How can a nanobody grip a protein surface where charged and greasy side chains sit side by side? Burying a charge costs it its water unless a partner is waiting, while nonpolar groups need a close fit. The target here, a cation transporter from Gammaproteobacteria, offers such a mixed surface of helices and loops.

Target sequence: MNEINLEQVRAAMFTDPGVKAVDDLRLVPAKEHGRAIAATITVAAPSVDLDLVHAVTARVLADQFGIDQVMLCFNDPGPVPPPPTAAPLKKL

Starting nanobody: QVQLAESGGGLVQPGGSLRLSCSASGGTFRLGLMGWYRQAPGKQRELVASILLRRDSRTNYADSVKGRFTISRDNVEKRVYLEMNNLKPEDTAVYYCNAVGPRPDYWGQGTQVTVSS

Structure prediction before any mutation:
């Protein structure tokens, strides 16, 4: 828990089966104190409940890594492969 | 409003076994994860085990309980179990059920587990 291994964090984010891909995973400044991460998630299907994915992912990362804040942008899987980018966080 | 009810706590000798149960009621169809946390006197609340309420039922365990505790769920109802084997005095704590949905986490009232000779 003293250090965060982003490779391990990425692996844990696939715990929710609604997560198909994780891109732009990085540490970011937390609002008050603690640890925060940001990432872009491609969901497995249009029917995936984004709020639930966010909540489950946040709980998993808090439990395993002590991460206090999780900031997610979501890509629709659509008919084309989602491009991984270094774009700013946004919500679809 | 989701309500969580724990049962199965008690007093047991070292090396013994207990089975905790937690049932969720009231608006539970969007719950995605349930689990057990524990808090011993003077310590912070810590994860014991969690299980996805998804088809694959992926589980997660604290290192201190791996191989001794097993979390499982009822596929039909929003109910989870914690089978606790080879209990040690260090497992003495209040055990809380937790449920995760799109809203903030829901917590049970807690059930005492005491492991003492």
């Amino acid at each position: 828990m003293n250090e965060i291994n982003l490779e391990q964090v990425r692996a844990a984010m696939f715990t929710d089966p609604g997560v198909k891909a994780v891109d732009d995973l990085r540490l970011v400044p937390a609002k008050e104190h603690g640890r925060a991460i940001a990432a872009t998630i491609t969901v497995a299907a249009p029917s995936v409940d984004l709020d639930l994915v966010h909540a489950v992912t946040a709980r998993v990362l808090a439990d395993q890594f002590g991460i206090d804040q999780v900031m997610l942008c979501f890509n629709d899987p659509g008919p084309v492969p989602p491009p991984p980018t270094a774009a700013p966080l946004k919500k679809l | 409003q989701v309500q969580l009810a724990e049962s199965g706590g008690g007093l047991v000798q070292p090396g013994g076994s207990l089975r905790l149960s937690c049932s969720a009621s009231g608006g539970t169809f969007r719950l995605g994860l349930m689990g057990w946390y524990r808090q011993a006197p003077g310590k912070q609340r810590e994860l014991v085990a969690s299980i996805l309420l998804r088809r694959d039922s992926r589980t997660n365990y604290a290192d201190s309980v791996k191989g001794r505790f097993t979390i499982s769920r009822d596929n039909v109802e929003k109910r989870v179990y914690l089978e606790m084997n080879n209990l040690k005095p260090e497992d003495t704590a209040v055990y809380y059920c937790n449920a995760v949905g799109p809203r903030p986490d829901y917590w049970g009232q807690g059930t005492q587990v005491t492991v003492s000779s």

Residues are numbered sequentially along each chain, not by an antibody scheme. All structures and outcomes come from computation, with nothing measured at the bench. Every change is in the binder, and each mutant is built from and compared with the working design, the best so far.

## Mutant 1

What does Arg30→Asn + Arg54→Asn + Gly101→Ser do?

Result: Predicted binding is about the same, and the starting design stays. Arg30 in CDR1 gives up its salt bridge to target Asp49. Position 54 in CDR2 loses its bridge to target Asp16 and its packing on target Leu52, keeping only Pro17, and binder Arg58 comes off target Thr15. Ser101, like glycine, just grazes the target. Neither bridge seems indispensable, though the changes could offset one another.

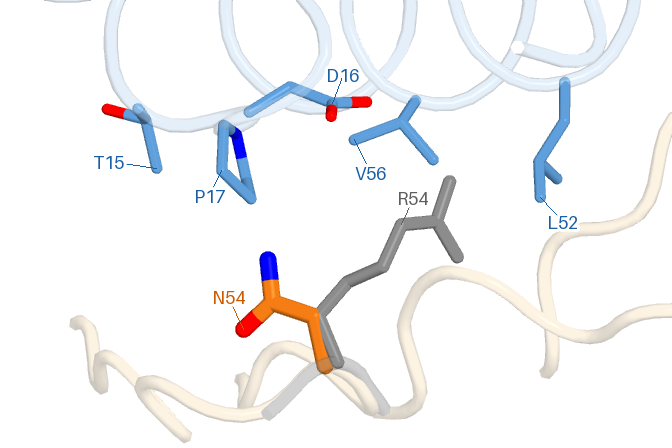
Arg54→Asn near target Asp16, Pro17 and Leu52, with the old side chain gray, the new one orange and target residues blue. Dashes in these pictures mark polar contacts in a single prediction; the text follows the consensus of the predictions, so the two can differ.

## Mutant 2

How does Gly32→Trp + Arg54→Ala fare?

Result: This mutant is expected to be a weaker binder, and it has no reliable docked structure. Gly32 in CDR1 lies close to target Leu52 and Val56, where an indole may not fit. Alanine also removes most of the Arg54 side chain, so the blame cannot be divided.

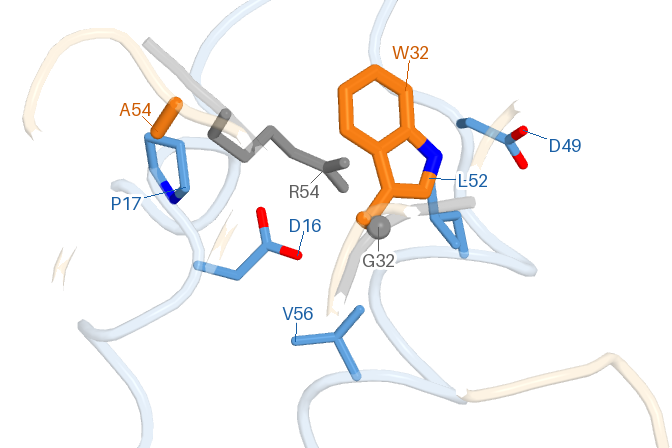
Gly32→Trp + Arg54→Ala overlaid on the earlier pose, near target Asp16, Pro17, Leu52 and Val56.

## Mutant 3

What follows from Leu33→Ile + Arg103→Tyr + Asp105→Glu?

Result: The trio is predicted to boost binding and becomes the working design. Ile33 in CDR1 still packs against target Arg59, and Glu105 in CDR3 keeps the salt bridge to it. Position 103 makes no lasting contact before or after, and binder Val100 loses target Val56. A better fit around Arg59 is possible, but the contacts do not explain the gain.

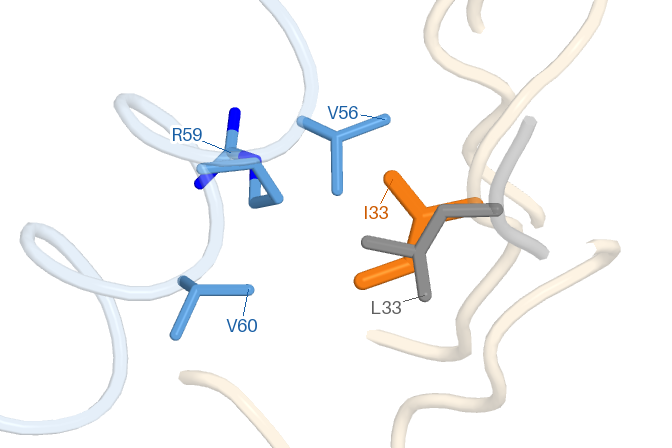
Leu33→Ile beside target Val56, Arg59 and Val60.

## Mutant 4

What is the effect of Arg54→Lys + Pro102→Ile?

Result: The pair is computed to be unfavorable. Lys54 retains the bridge to target Asp16 and the packing on Pro17 and Leu52. In CDR3, Ile102 keeps target Asp51 but loses target Leu52. That lost contact, or the loss of proline's rigidity, may be the cost.

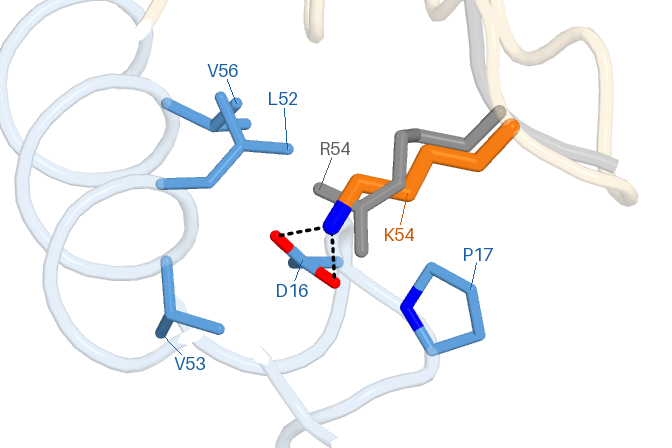
Arg54→Lys near target Asp16, Pro17 and Leu52.

## Mutant 5

Does Leu31→Phe + Arg58→Asp help or hurt?

Result: It is expected to hurt. In the working design, Arg58 in CDR2 packs on target Thr15 and hydrogen bonds to it; the short, acidic aspartate does neither, perhaps for lack of reach. Phe31 also loses leucine's faint contact with target Leu52.

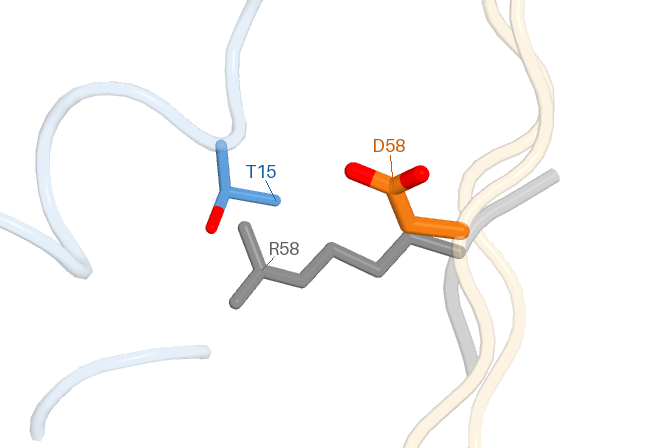
Arg58→Asp beside target Thr15.

## Mutant 6

What happens with Ser50→Tyr + Glu105→Ile?

Result: Binding is predicted to diminish sharply, with no dependable complex emerging. Isoleucine cannot replace the Glu105 salt bridge to target Arg59. Tyrosine may also crowd target Asp63, which the small Ser50 of CDR2 only brushes.

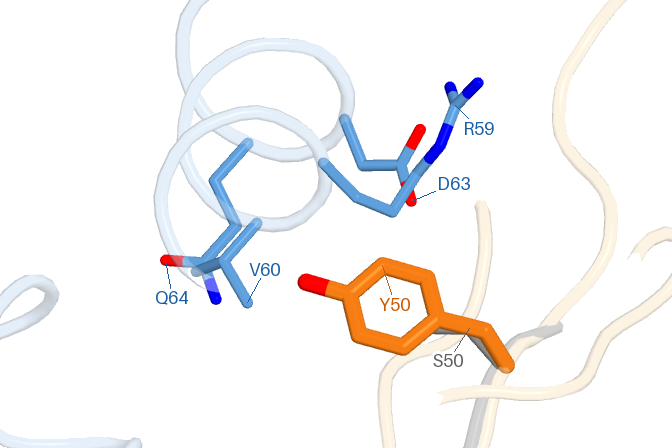
Ser50→Tyr overlaid on the earlier pose, near target Arg59, Val60, Asp63 and Gln64.

## Mutant 7

How does Leu31→Arg + Arg54→Lys compare?

Result: A much weaker binder is expected, and its placement is uncertain. Lys54 can reach target Asp16, as mutant 4 shows, so suspicion leans toward Arg31, which puts a charge where leucine skims the nonpolar target Leu52. Neither change is tested alone.

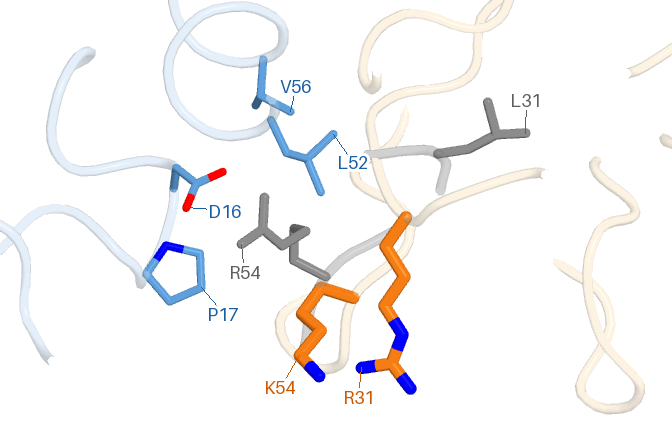
Leu31→Arg + Arg54→Lys overlaid on the earlier pose, near target Asp16, Pro17, Leu52 and Val56.

## Mutant 8

What comes of Leu52→Pro + Arg54→Lys, both in CDR2?

Result: These changes are computed to be unfavorable. Binder Pro52 still rests on target Thr15, but Lys54 keeps only target Pro17, losing Asp16 and Leu52. Binder Ile33 leaves target Arg59, while binder Asn60 gains target Gln64. Proline may reshape the loop and shift the whole nanobody.

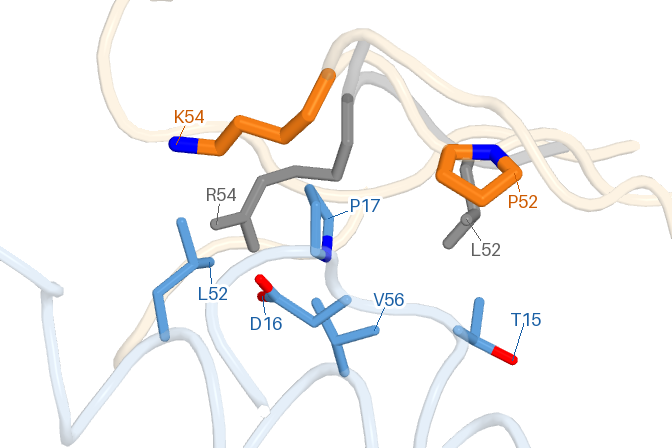
Binder Leu52→Pro + Arg54→Lys near target Thr15, Asp16, Pro17 and Leu52.

## Mutant 9

What does Leu52→Phe + Val100→Ser do?

Result: It is expected to hurt badly, and no convincing binding mode is found. Val100 in CDR3 covers target Ala55 and Arg59, a job that probably suits a small polar serine poorly. Phenylalanine may also be too bulky where binder Leu52 meets target Thr15.

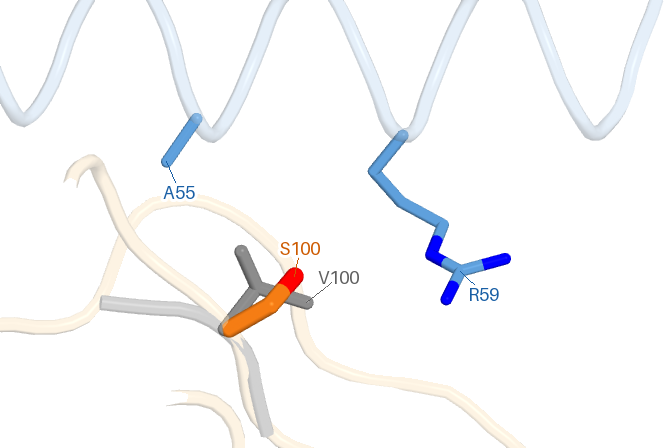
Val100→Ser overlaid on the earlier pose, beside target Ala55 and Arg59.

## Mutant 10

How do the CDR1 changes Leu31→Tyr + Ile33→Phe fare?

Result: They are predicted to diminish binding greatly, leaving the docking unresolved. Aromatic rings replace aliphatic side chains next to target Leu52 and Arg59, respectively. Leucine and isoleucine both fit at position 33, so a ring there may simply be too large, though Tyr31 could contribute.

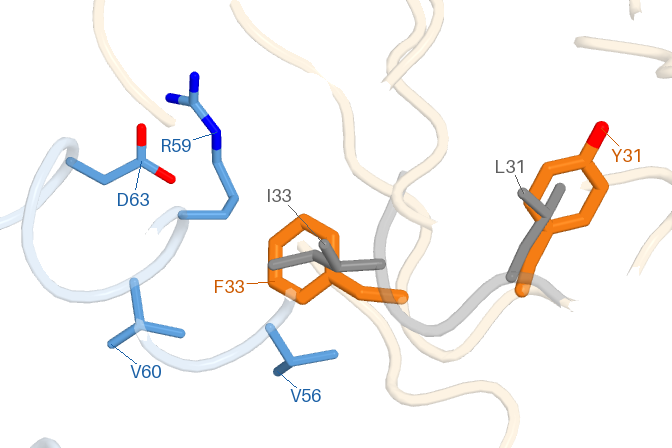
Leu31→Tyr + Ile33→Phe with target Val56, Arg59, Val60 and Asp63.

## Mutant 11

What follows from Leu52→Asp + Arg58→Leu + Val100→Ile?

Result: The combination is computed to be highly unfavorable, with no trustworthy pose. Both binder residues that pack on target Thr15 are replaced: position 52 gains a charge, and position 58 loses its hydrogen-bonding group. Ile100 adds bulk against target Ala55 and Arg59. Any of these could be responsible.

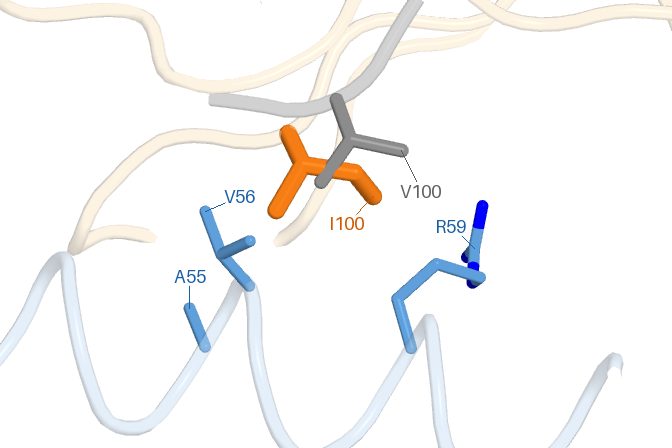
Val100→Ile beside target Ala55, Val56 and Arg59.

## Mutant 12

What is the effect of Phe29→Glu + Pro104→Ser?

Result: This mutant is expected to be a stronger binder and becomes the working design. Neither position, in CDR1 and CDR3 respectively, holds a steady target contact before or after. However, binder Tyr103 now packs on target Asp51 and hydrogen bonds to it. Removing the neighboring proline may let the tyrosine settle there, although Glu29 could also matter.

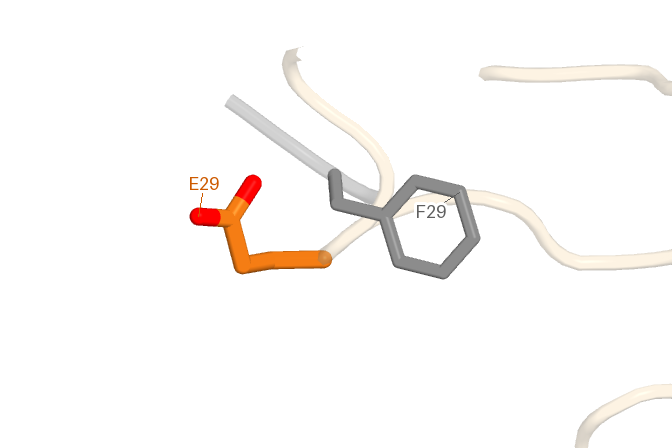
Phe29→Glu, with no target residue close enough to draw.

## Mutant 13

Does Pro102→His + Glu105→Asp help or hurt?

Result: It is expected to hurt considerably. His102 forms hydrogen bonds to target Asp49 and Asp51, Asp105 keeps the bridge to target Arg59, and binder Asn98 adds a hydrogen bond to that arginine. But position 102 loses target Leu52, binder Arg30 loses its Asp49 bridge, and Tyr103 loses Asp51 entirely. The new bonds seem to displace better interactions.

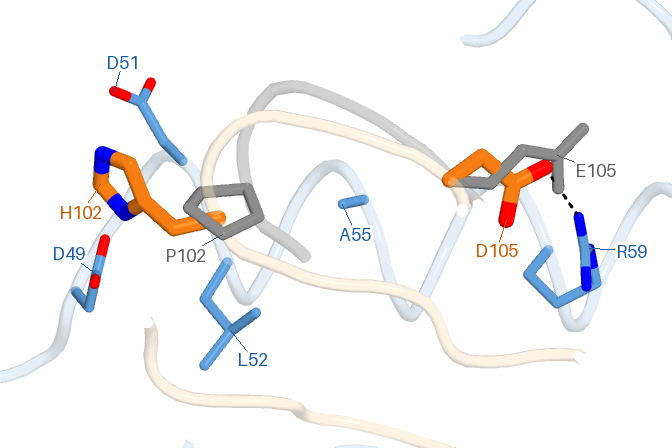
Pro102→His + Glu105→Asp near target Asp49, Asp51, Leu52 and Arg59.

## Mutant 14

What happens with Arg55→Thr + Arg58→Lys in CDR2?

Result: The pair is computed to be favorable and is carried forward as the working design. Lys58 packs on target Thr15 as arginine does, and Thr55 lightly touches target Pro17, where Arg55 has no stable contact. Such small differences leave the gain largely unexplained.

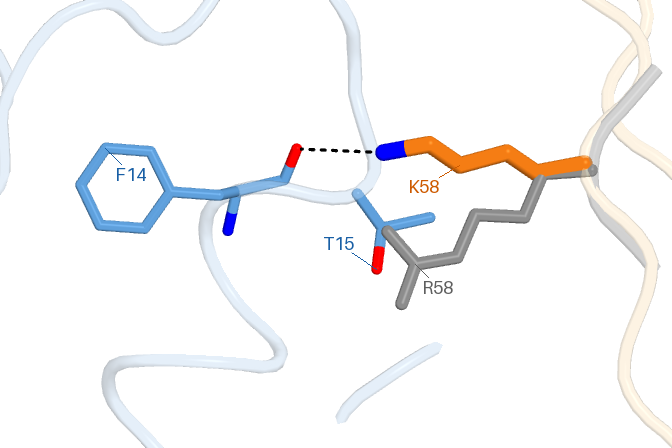
Arg58→Lys beside target Phe14 and Thr15.

## Mutant 15

How does Lys58→Asn + Gly101→Ile + Pro102→Glu compare?

Result: A far weaker binder is expected, one that cannot be placed with confidence. Glu102 brings a negative charge toward target Asp51. Position 101, near target Leu52 and Ala55, accommodates serine in mutant 1 but may lack room for isoleucine. Asn58 may fall short of target Thr15.

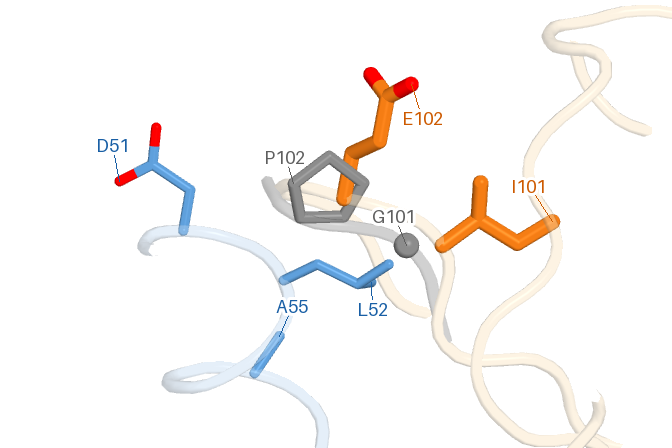
Gly101→Ile + Pro102→Glu overlaid on the earlier pose, near target Asp51, Leu52 and Ala55.

## Mutant 16

What comes of Gly32→Phe + Thr55→Ile?

Result: A steep drop in binding is predicted, and no credible complex forms. Position 55 is peripheral, only grazing target Pro17. The likelier cause is the ring at position 32, which, like tryptophan earlier, may collide with target Leu52 and Val56.

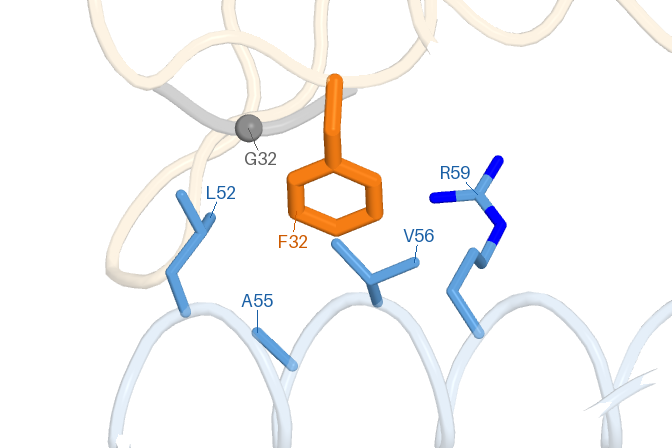
Gly32→Phe near target Leu52, Ala55, Val56 and Arg59.

## Mutant 17

What does Arg54→Ser + Asn98→Trp + Tyr103→Phe do?

Result: The set is computed to be strongly unfavorable. Ser54 keeps only target Pro17, and Phe103 packs on target Asp51 but lacks the hydroxyl for a hydrogen bond. Trp98 presses on target Arg59, which asparagine only skims, while binder Tyr37 loses its packing on Arg59 and Asp63. Since mutant 1 tolerates similar losses at position 54, the CDR3 changes are the stronger suspects.

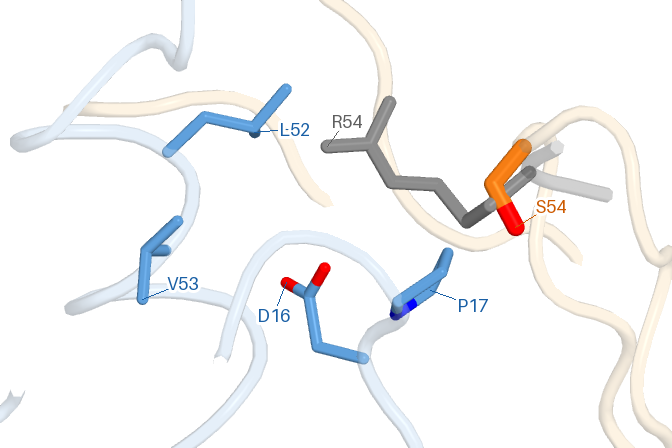
Arg54→Ser near target Asp16, Pro17 and Leu52.

## Mutant 18

How does Gly32→Lys + Glu105→Gln fare?

Result: It is predicted to diminish binding severely, with no settled pose. Glutamine preserves the shape of Glu105 but removes the charge that pairs with target Arg59. Lysine puts a long, charged side chain beside the nonpolar target Leu52 and Val56. Either could be costly.

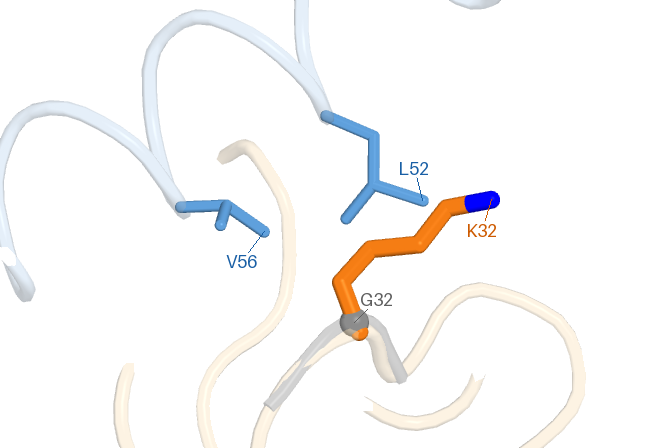
Gly32→Lys overlaid on the earlier pose, beside target Leu52 and Val56.

## What this target wants

The best design overall is mutant 14, which carries Phe29→Glu + Leu33→Ile + Arg55→Thr + Arg58→Lys + Arg103→Tyr + Pro104→Ser + Asp105→Glu. It is expected to be a much stronger binder than the start, and its interface is modelled with confidence.

Final sequence: QVQLAESGGGLVQPGGSLRLSCSASGGTERLGIMGWYRQAPGKQRELVASILLRTDSKTNYADSVKGRFTISRDNVEKRVYLEMNNLKPEDTAVYYCNAVGPYSEYWGQGTQVTVSS

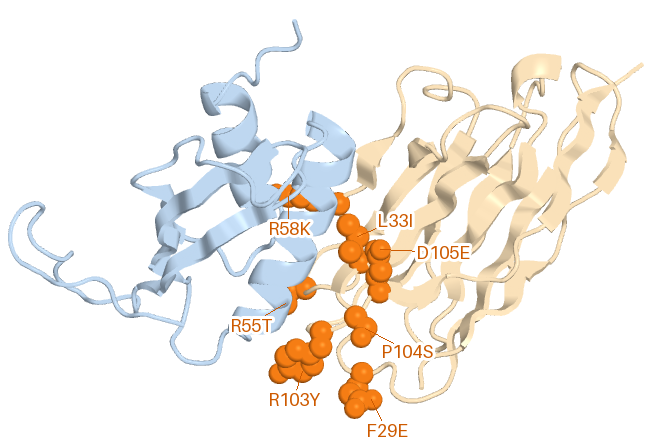
The whole final complex, with the target pale blue, the binder pale orange and side chains that differ from the start as orange spheres.

The predictions favor a binder that surrounds target Arg59, with an acid at position 105, glutamate in the best design, and modest aliphatic side chains at 33 and 100. Framework Tyr37 joins them and hydrogen bonds to target Asp63, against which binder Leu47 also packs. In CDR3, they favor Pro102 against target Asp51 and Leu52, and Tyr103 offering its hydroxyl to Asp51.

On target Thr15, the preferred partners are binder Leu52 and a long basic residue at 58. Binder Arg30 and Arg54 pair with target Asp49 and Asp16, though these bridges appear negotiable.

Because changes always come in groups, the cautions are inferences. The predictions argue against bulk at binder positions 32, 33, 50 and 101, replacing Leu31 or Pro102, removing the charge at 105, and adding hydrogen bonds at the expense of existing packing.